# Editing a minibinder against a mycobacterial NYN domain

A tyrosine on a target helix, with leucines nearby, marks the binding site on this NYN domain-containing protein from Mycobacteriaceae. Its ring offers a greasy face and a hydroxyl for hydrogen bonding. A 65-residue helical minibinder lies across this helix and the neighboring strand.

Target sequence: MRTKGLKARTVHLVDLENVVGSGHVTELAARRVRAVYMGTGVVAPDDHVIVGVSHHNLLAAGYGWPDAGLRVRSGADGADLVLQEVMTTENLEGRFGAAILVTGDGGFAHSVAALTGRGLPLGVIAPKGRLSAALRLAASAAREIAFTPGVNTSWSA

Starting binder: MENMTYEERFFALAIIIFEGHVDTLTKGDREKIDKAFEIYEKSKDGSVEDFEKALKILNDVLDSN

Computed backbone of the complex, before any changes:
């Protein structure tokens, strides 16, 4: 099907506020989420990372995750809505071979089902313990990881 | 409509700065960006003058980087 590498890459859609677990995101929190996510090794060199935020967290995301594509939307649930707009309008299925959505929020389930229905395999990575049942059912694959440093490791030296 | 709103223009400039220039921003640049966001937040009733001030600050930061 795809004999060229142009569509072999994955797009990563990060719901930063959900991952942090707060509607208020500090620059430090954004840097920590980035460090954990990038440290998993799931982001290949040619992959594209998109971070979605509401407007009051744009500054923190901009400083804390400067190598991501940013999407911002004002208003209630701005981050959720702007990422769903990306999933609907940016032709991800024509530009990428897979997607990973980083959130536990079941409100994405319809958008996930629609995108996979258009032929784009989509995995969900949720914060440990916070993957909604709706997302688990809608995604092609789902897993949970710890975004809090040291939960699964010993850092004492 | 056919034109971006002032809010959309402000966010677009901020995103250009963040995606391309964070590594070269001085502390003075960050203070200007912080000020631009403060002006934007105070102008949420759509004052054209305040949005233009905030846009100009971001353009000046971009021009210096």
């Amino acid at each position: 099907m795809r004999t060229k590498g142009l569509k072999a890459r994955t797009v990563h859609l990060v719901d930063l506020e959900n991952v942090v677990g707060s509607g208020h995101v500090t620059e430090l929190a954004a840097r920590r989420v980035r460090a954990v996510y990038m440290g998993t090794g799931v982001v290949a060199p040619d992959d594209h990372v998109i971070v979605g935020v509401s407007h009051h967290n744009l500054l923190a995301a901009g400083y804390g995750w400067p190598d991501a594509g940013l999407r911002v939307r004002s208003g209630a649930d701005g981050a959720d809505l702007v990422l769903q707009e990306v999933m609907t309008t940016e032709n991800l299925e024509g530009r990428f071979g897979a997607a990973i959505l980083v959130t536990g929020d079941g409100g994405f389930a319809h958008s996930v089902a629609a995108l996979t229905g258009r032929g784009l395999p989509l995995g969900v990575i949720a914060p440990k313990g916070r993957l909604s049942a709706a997302l688990r059912l809608a995604a092609s694959a789902a897993r949970e990881i710890a975004f809090t440093p040291g939960v699964n490791t010993s850092w004492s030296a | 409509m056919e034109n971006m709103t002032y809010e959309e223009r402000f966010f677009a400039l901020a995103i250009i700065i963040f995606e391309g220039h964070v590594d070269t921003l001085t502390k003075g640049d960050r203070e200007k960006i912080d000020k631009a966001f403060e002006i934007y937040e105070k102008s949420k009733d759509g004052s054209v003058e305040d949005f233009e001030k905030a846009l100009k600050i971001l353009n000046d930061v971009l021009d210096s980087n």

None of these binders has been made or assayed; all structures and outcomes are computed. Each trial edits the parent sequence, meaning the best design so far. Edited positions always belong to the binder.

## Trial 1: p.Glu7Gln, p.Phe18Thr, p.Glu19Phe

Glu7 hydrogen-bonds to target Ser74. Phe18 nestles among target Leu58, Leu59, Gly62, Tyr63 and Leu70, while Glu19 rests on target Gly69 and hydrogen-bonds to the Leu70 backbone. Together, the edits greatly weaken predicted binding. No reliable pose emerges. Small, polar threonine plausibly underfills the hydrophobic patch, though any of the edits could contribute.

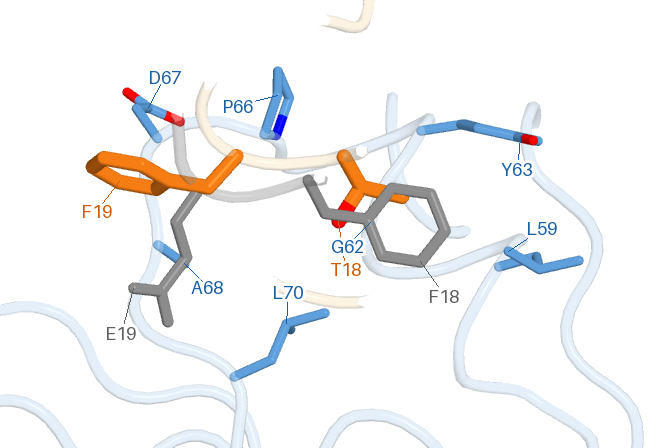
The p.Phe18Thr and p.Glu19Phe edits near target Tyr63 and Leu70, with old side chains gray, new ones orange and target residues blue. Throughout, dashed lines are the polar contacts of just the one model drawn; a bond that most other predictions lack is treated as absent in the text.

## Trial 2: p.Glu19Tyr, p.Ile33Ala, p.Tyr40Ile

Glu19 holds the target's strand, Ile33 grazes target Leu59 and Tyr63, and Tyr40 brushes target His55. The variant should bind far less tightly than the parent sequence. Its placement is uncertain, so no culprit can be singled out. Trimming two side chains may loosen the binder's second helix.

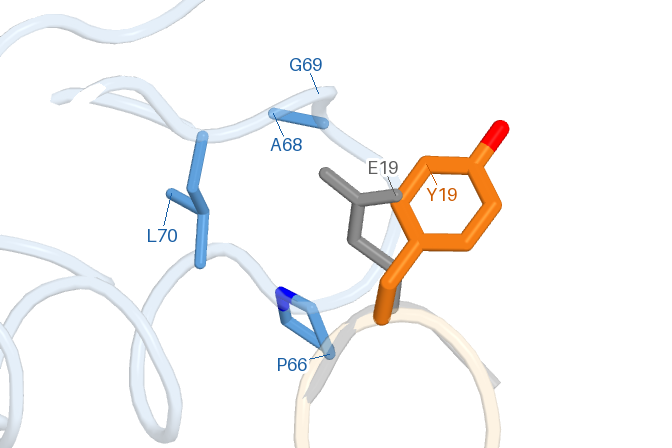
The p.Glu19Tyr edit, laid onto the parent's pose, beside target Gly69 and Leu70.

## Trial 3: p.Glu19Arg

This edit reverses the charge of the residue bonded to the target's Leu70 backbone. Set against the parent sequence, the variant is predicted to be a roughly equivalent binder, and it is not kept. Arg19 only skims target Pro66, Ala68 and Gly69, and binder Phe18 loses touch with Leu70. The glutamate's hydrogen bond therefore appears dispensable.

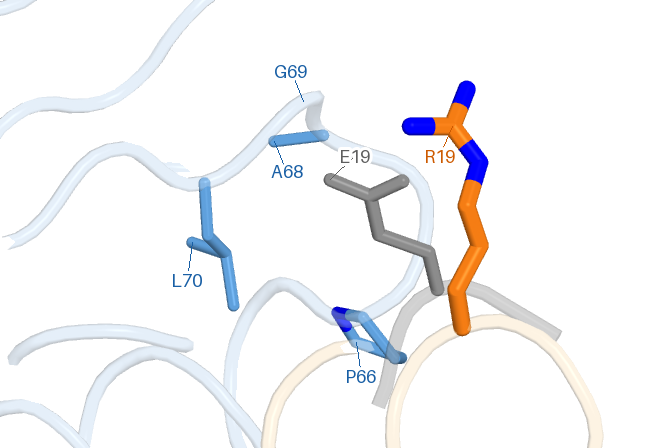
The p.Glu19Arg edit near target Pro66, Ala68, Gly69 and Leu70.

## Trial 4: p.Leu55Ile

Binder Leu55, in the third helix, has no lasting contact with the target. Modelled binding improves, and the variant becomes the parent sequence. Ile55 also stays clear of the target, so contacts do not explain the gain. Packing within the binder may be involved.

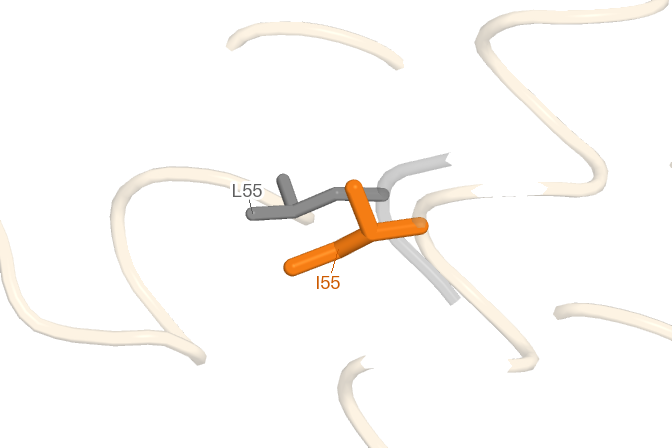
The p.Leu55Ile edit, with no target residue close enough to draw.

## Trial 5: p.Phe11Leu, p.Phe37Leu

Phe11 sits against target His55, Leu58 and Val72, and Phe37 covers target Leu58 and Leu59. Computed affinity seems far lower than the parent's. The binder finds no dependable position. Leucine stays hydrophobic but lacks a ring's broad face, which suggests that size and shape matter around target Leu58.

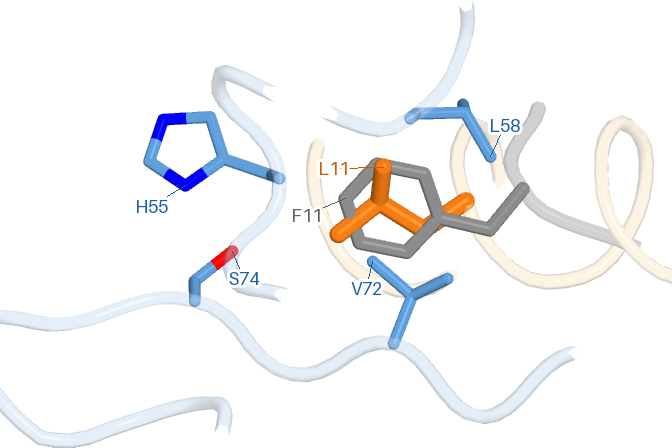
The p.Phe11Leu edit near target His55, Leu58 and Val72.

## Trial 6: p.Phe18Tyr, p.Glu19Asp, p.Tyr40Ala

Phe18 fills the central patch, Glu19 reaches the target's strand, and Tyr40 leans on target His55. These edits sharply weaken predicted binding. The model cannot place the binder with confidence. A hydroxyl at position 18 may be costly to bury, although the shortened side chains could share the blame.

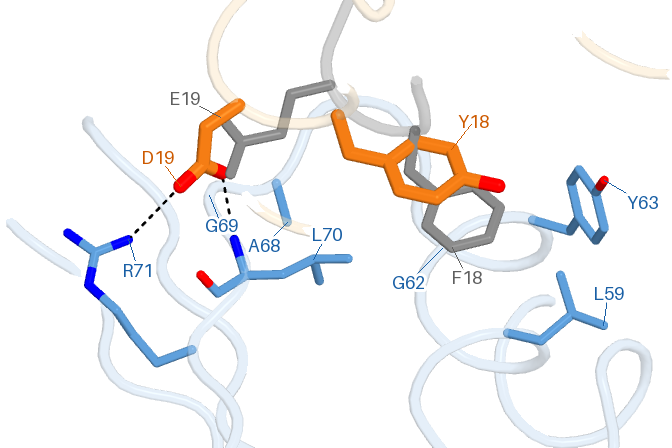
The p.Phe18Tyr and p.Glu19Asp edits near target Tyr63, Gly69 and Leu70.

## Trial 7: p.Phe18Tyr, p.Phe37Lys

Both phenylalanines press on target Leu58 and Leu59. The variant is expected to bind much less tightly than the parent sequence. Again there is no trustworthy pose. Both edits bring polar groups to a greasy surface, and burying lysine's charge would likely be especially expensive.

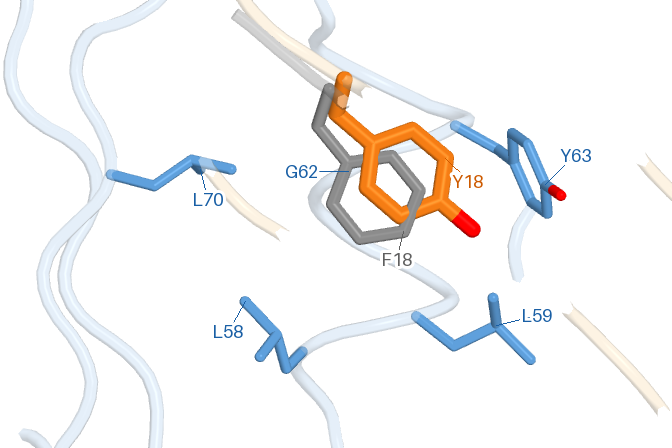
The p.Phe18Tyr edit, laid onto the parent's pose, among target Leu58, Leu59, Tyr63 and Leu70.

## Trial 8: p.Ile15Leu, p.Glu19Val, p.Arg30Tyr

Ile15 and Glu19 both meet target Leu70. Arg30 forms a salt bridge with target Glu27 and lies against Tyr63. Compared with the parent sequence, the variant is a far weaker binder in the model. Its docking is unresolved. Tyrosine cannot replace arginine's charge pairing, which is one possible cause.

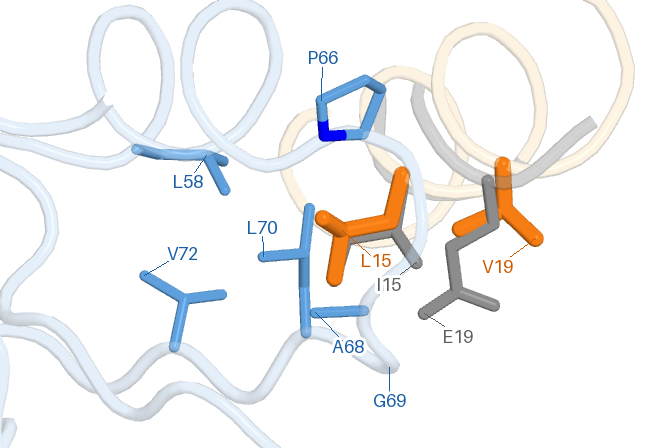
The p.Glu19Val and p.Ile15Leu edits, laid onto the parent's pose, near target Gly69, Leu70 and Val72.

## Trial 9: p.His21Tyr, p.Asp29Glu, p.Asn65Gln

None of these residues makes steady contact with the target. Predicted binding improves over the parent sequence, and all three edits are carried forward. The new side chains also stay off the target, but binder Val22 now meets target Tyr63, and binder Asp34 hydrogen-bonds to it. The edits may indirectly settle the binder around that ring.

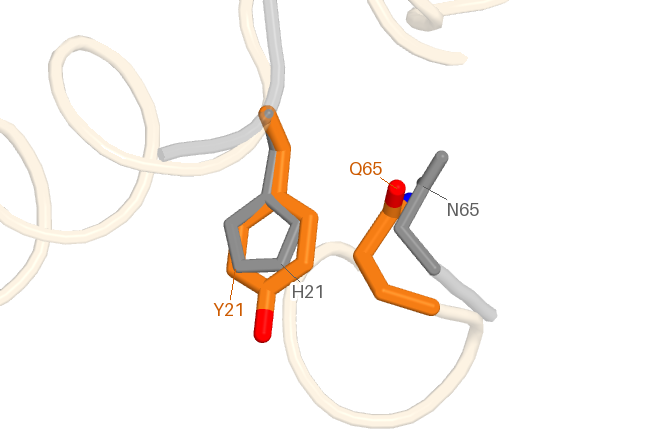
The p.His21Tyr and p.Asn65Gln edits, with no target residue close enough to draw.

## Trial 10: p.Ile15Leu, p.Phe18Val

Ile15 touches target Leu70, and Phe18 spans the patch from Leu59 to Leu70. The variant's modelled affinity appears much lower than the parent's. Leu15 keeps its contact, but Val18 reaches only target Leu58 and Gly62. Binder Ala14 and Ile33 gain contacts with target leucines, while Asp34 loses its bond to Tyr63. Valine is probably too small to bridge the patch.

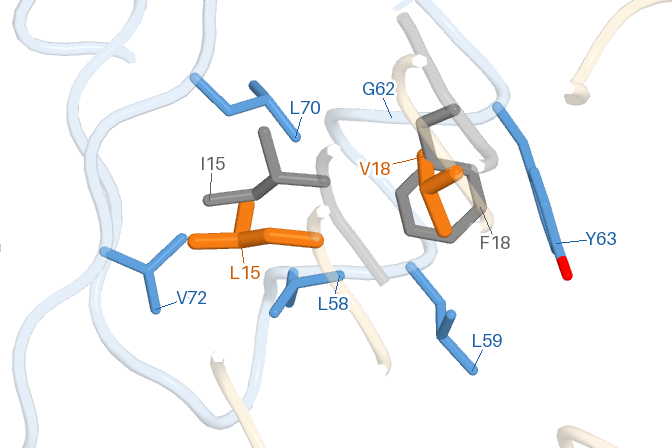
The p.Phe18Val and p.Ile15Leu edits near target Leu58, Gly62, Tyr63 and Leu70.

## Trial 11: p.Asp23Lys, p.Asn59Gln

Asp23, in a loop, brushes target Pro66, while binder Asn59 makes no lasting contact. The pair improves predicted binding and joins the parent sequence. Lys23 lies against Pro66, binder Arg30 gains a backbone hydrogen bond with target Tyr63, and Gln59 stays off the target. Lysine's long carbon chain may suit proline, and its charge may suit nearby target Asp67, though neither edit is tried alone.

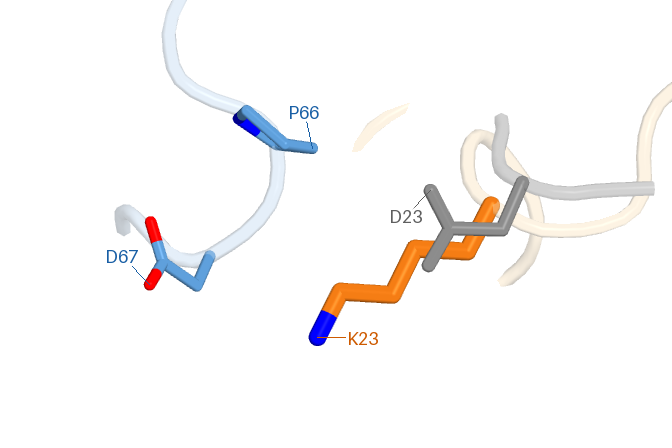
The p.Asp23Lys edit beside target Pro66 and Asp67.

## Trial 12: p.Arg9Lys, p.Tyr40Phe

Arg9 has no steady target partner, and Tyr40 lightly touches target His55 and Ser74. The variant should bind about as well as the parent sequence, which stays unchanged. Lys9 remains uninvolved, and Phe40 still grazes His55. The hydroxyl at this edge seems to add little.

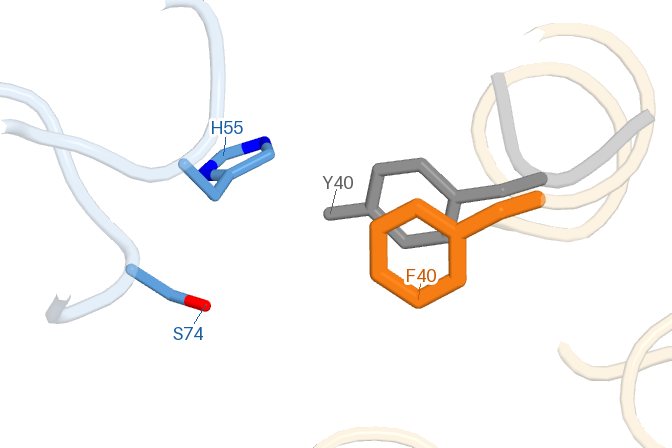
The p.Tyr40Phe edit near target His55 and Ser74.

## Trial 13: p.Phe11Glu, p.Val22Asn, p.Arg30Asp

Phe11 covers target His55, Leu58 and Val72, Val22 meets target Tyr63 and Pro66, and Arg30 pairs with target Glu27. Set against the parent sequence, the variant is predicted to be a much weaker binder. No credible pose results. Two hydrophobic side chains turn polar and Asp30 would face a like charge, so each edit could hurt.

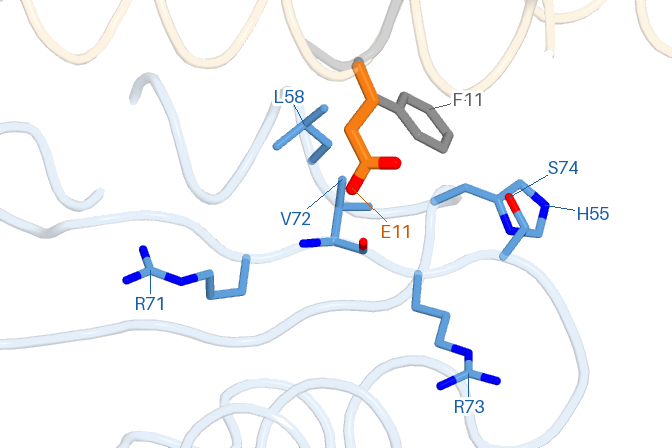
The p.Phe11Glu edit, laid onto the parent's pose, near target His55, Leu58 and Val72.

## Trial 14: p.Phe11Leu, p.Val22Ile

Phe11 lies by target His55, Leu58 and Val72, and Val22 by target Tyr63 and Pro66. Computed binding deteriorates versus the parent sequence. Both replacements keep those partners, and binder Ile15 gains Leu58 and Val72, but Lys23 leaves Pro66. The contacts explain little here; leucine may fit less snugly, or isoleucine may crowd the loop.

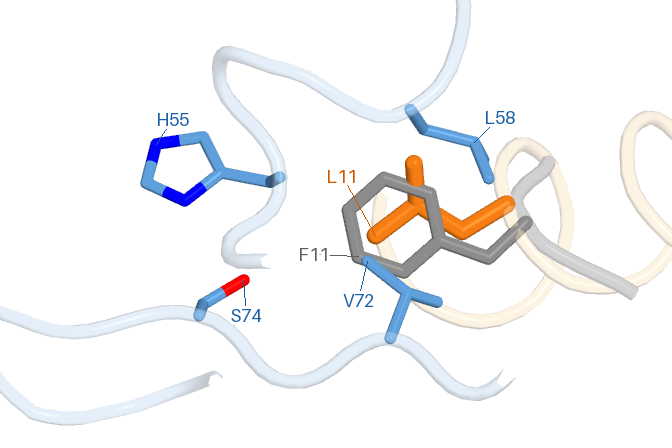
The p.Phe11Leu edit among target His55, Leu58, Val72 and Ser74.

## Trial 15: p.Phe37Tyr, p.Ser43Ala, p.Asp50Leu

Phe37 rests on target Leu58 and Leu59, whereas Ser43 and Asp50 have no stable target contacts. The variant's predicted affinity seems higher, and it becomes the parent sequence. Tyr37 keeps both leucines and hydrogen-bonds to the target's His55 backbone, while binder Ala14 gains Leu58. This hydroxyl finds a partner, which plausibly helps. Ala43 and Leu50 remain off the target but might stabilize their helices.

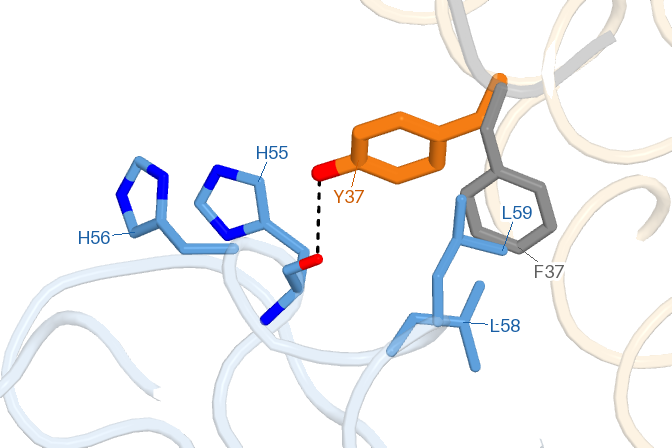
The p.Phe37Tyr edit near target His55, Leu58 and Leu59.

## Trial 16: p.Phe18Leu, p.Glu19Asp

Phe18 occupies the central patch, and Glu19 bonds to the target's Leu70 backbone. The edits weaken predicted binding and are dropped. Leu18 loses target Leu59, and Asp19 makes no steady contact. Binder Phe11 and Ala14 slip off target Leu58, although Ile15 and Ile33 gain contacts. Since arginine at position 19 gives up the same bond without evident cost, losing the ring is the likelier cause.

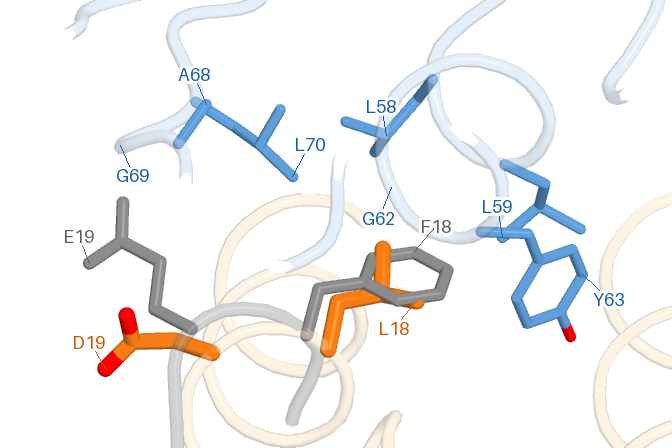
The p.Phe18Leu and p.Glu19Asp edits near target Leu59, Tyr63, Gly69 and Leu70.

## The resulting design

The best design comes from trial 15 and combines its edits with those of trials 4, 9 and 11. It is predicted to bind far better than the starting binder, with a confidently modelled interface.

Final binder: MENMTYEERFFALAIIIFEGYVKTLTKGEREKIDKAYEIYEKAKDGSVELFEKAIKILQDVLDSQ

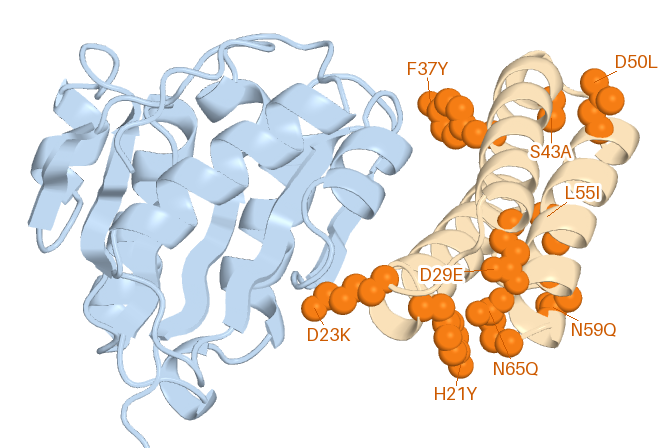
The whole final complex, with the target pale blue, the binder pale orange and side chains that differ from the start shown as orange spheres.

## What this target wants

The predictions favor an aromatic core: binder Phe18 across the patch from target Leu58 to Leu70, Phe11 by His55 and Val72, and Tyr37 on Leu58 and Leu59 with its hydroxyl bonded to the His55 backbone. Binder Ala14, Ile15 and Val22 add compact hydrophobic contacts.

Around that core, the favored design places Arg30 against target Glu27, Asp34 by Tyr63, Lys23 on Pro66 and Glu7 by Ser74. Binder position 19 accepts glutamate or arginine, and position 40 accepts tyrosine or phenylalanine. Edits away from the interface can also help, for reasons that are less clear.

The predictions disfavor shrinking or charging the core rings, adding a hydroxyl at position 18, and removing the positive charge at position 30. Each of these changes comes with other edits, so the warnings rest on recurring patterns rather than isolated effects.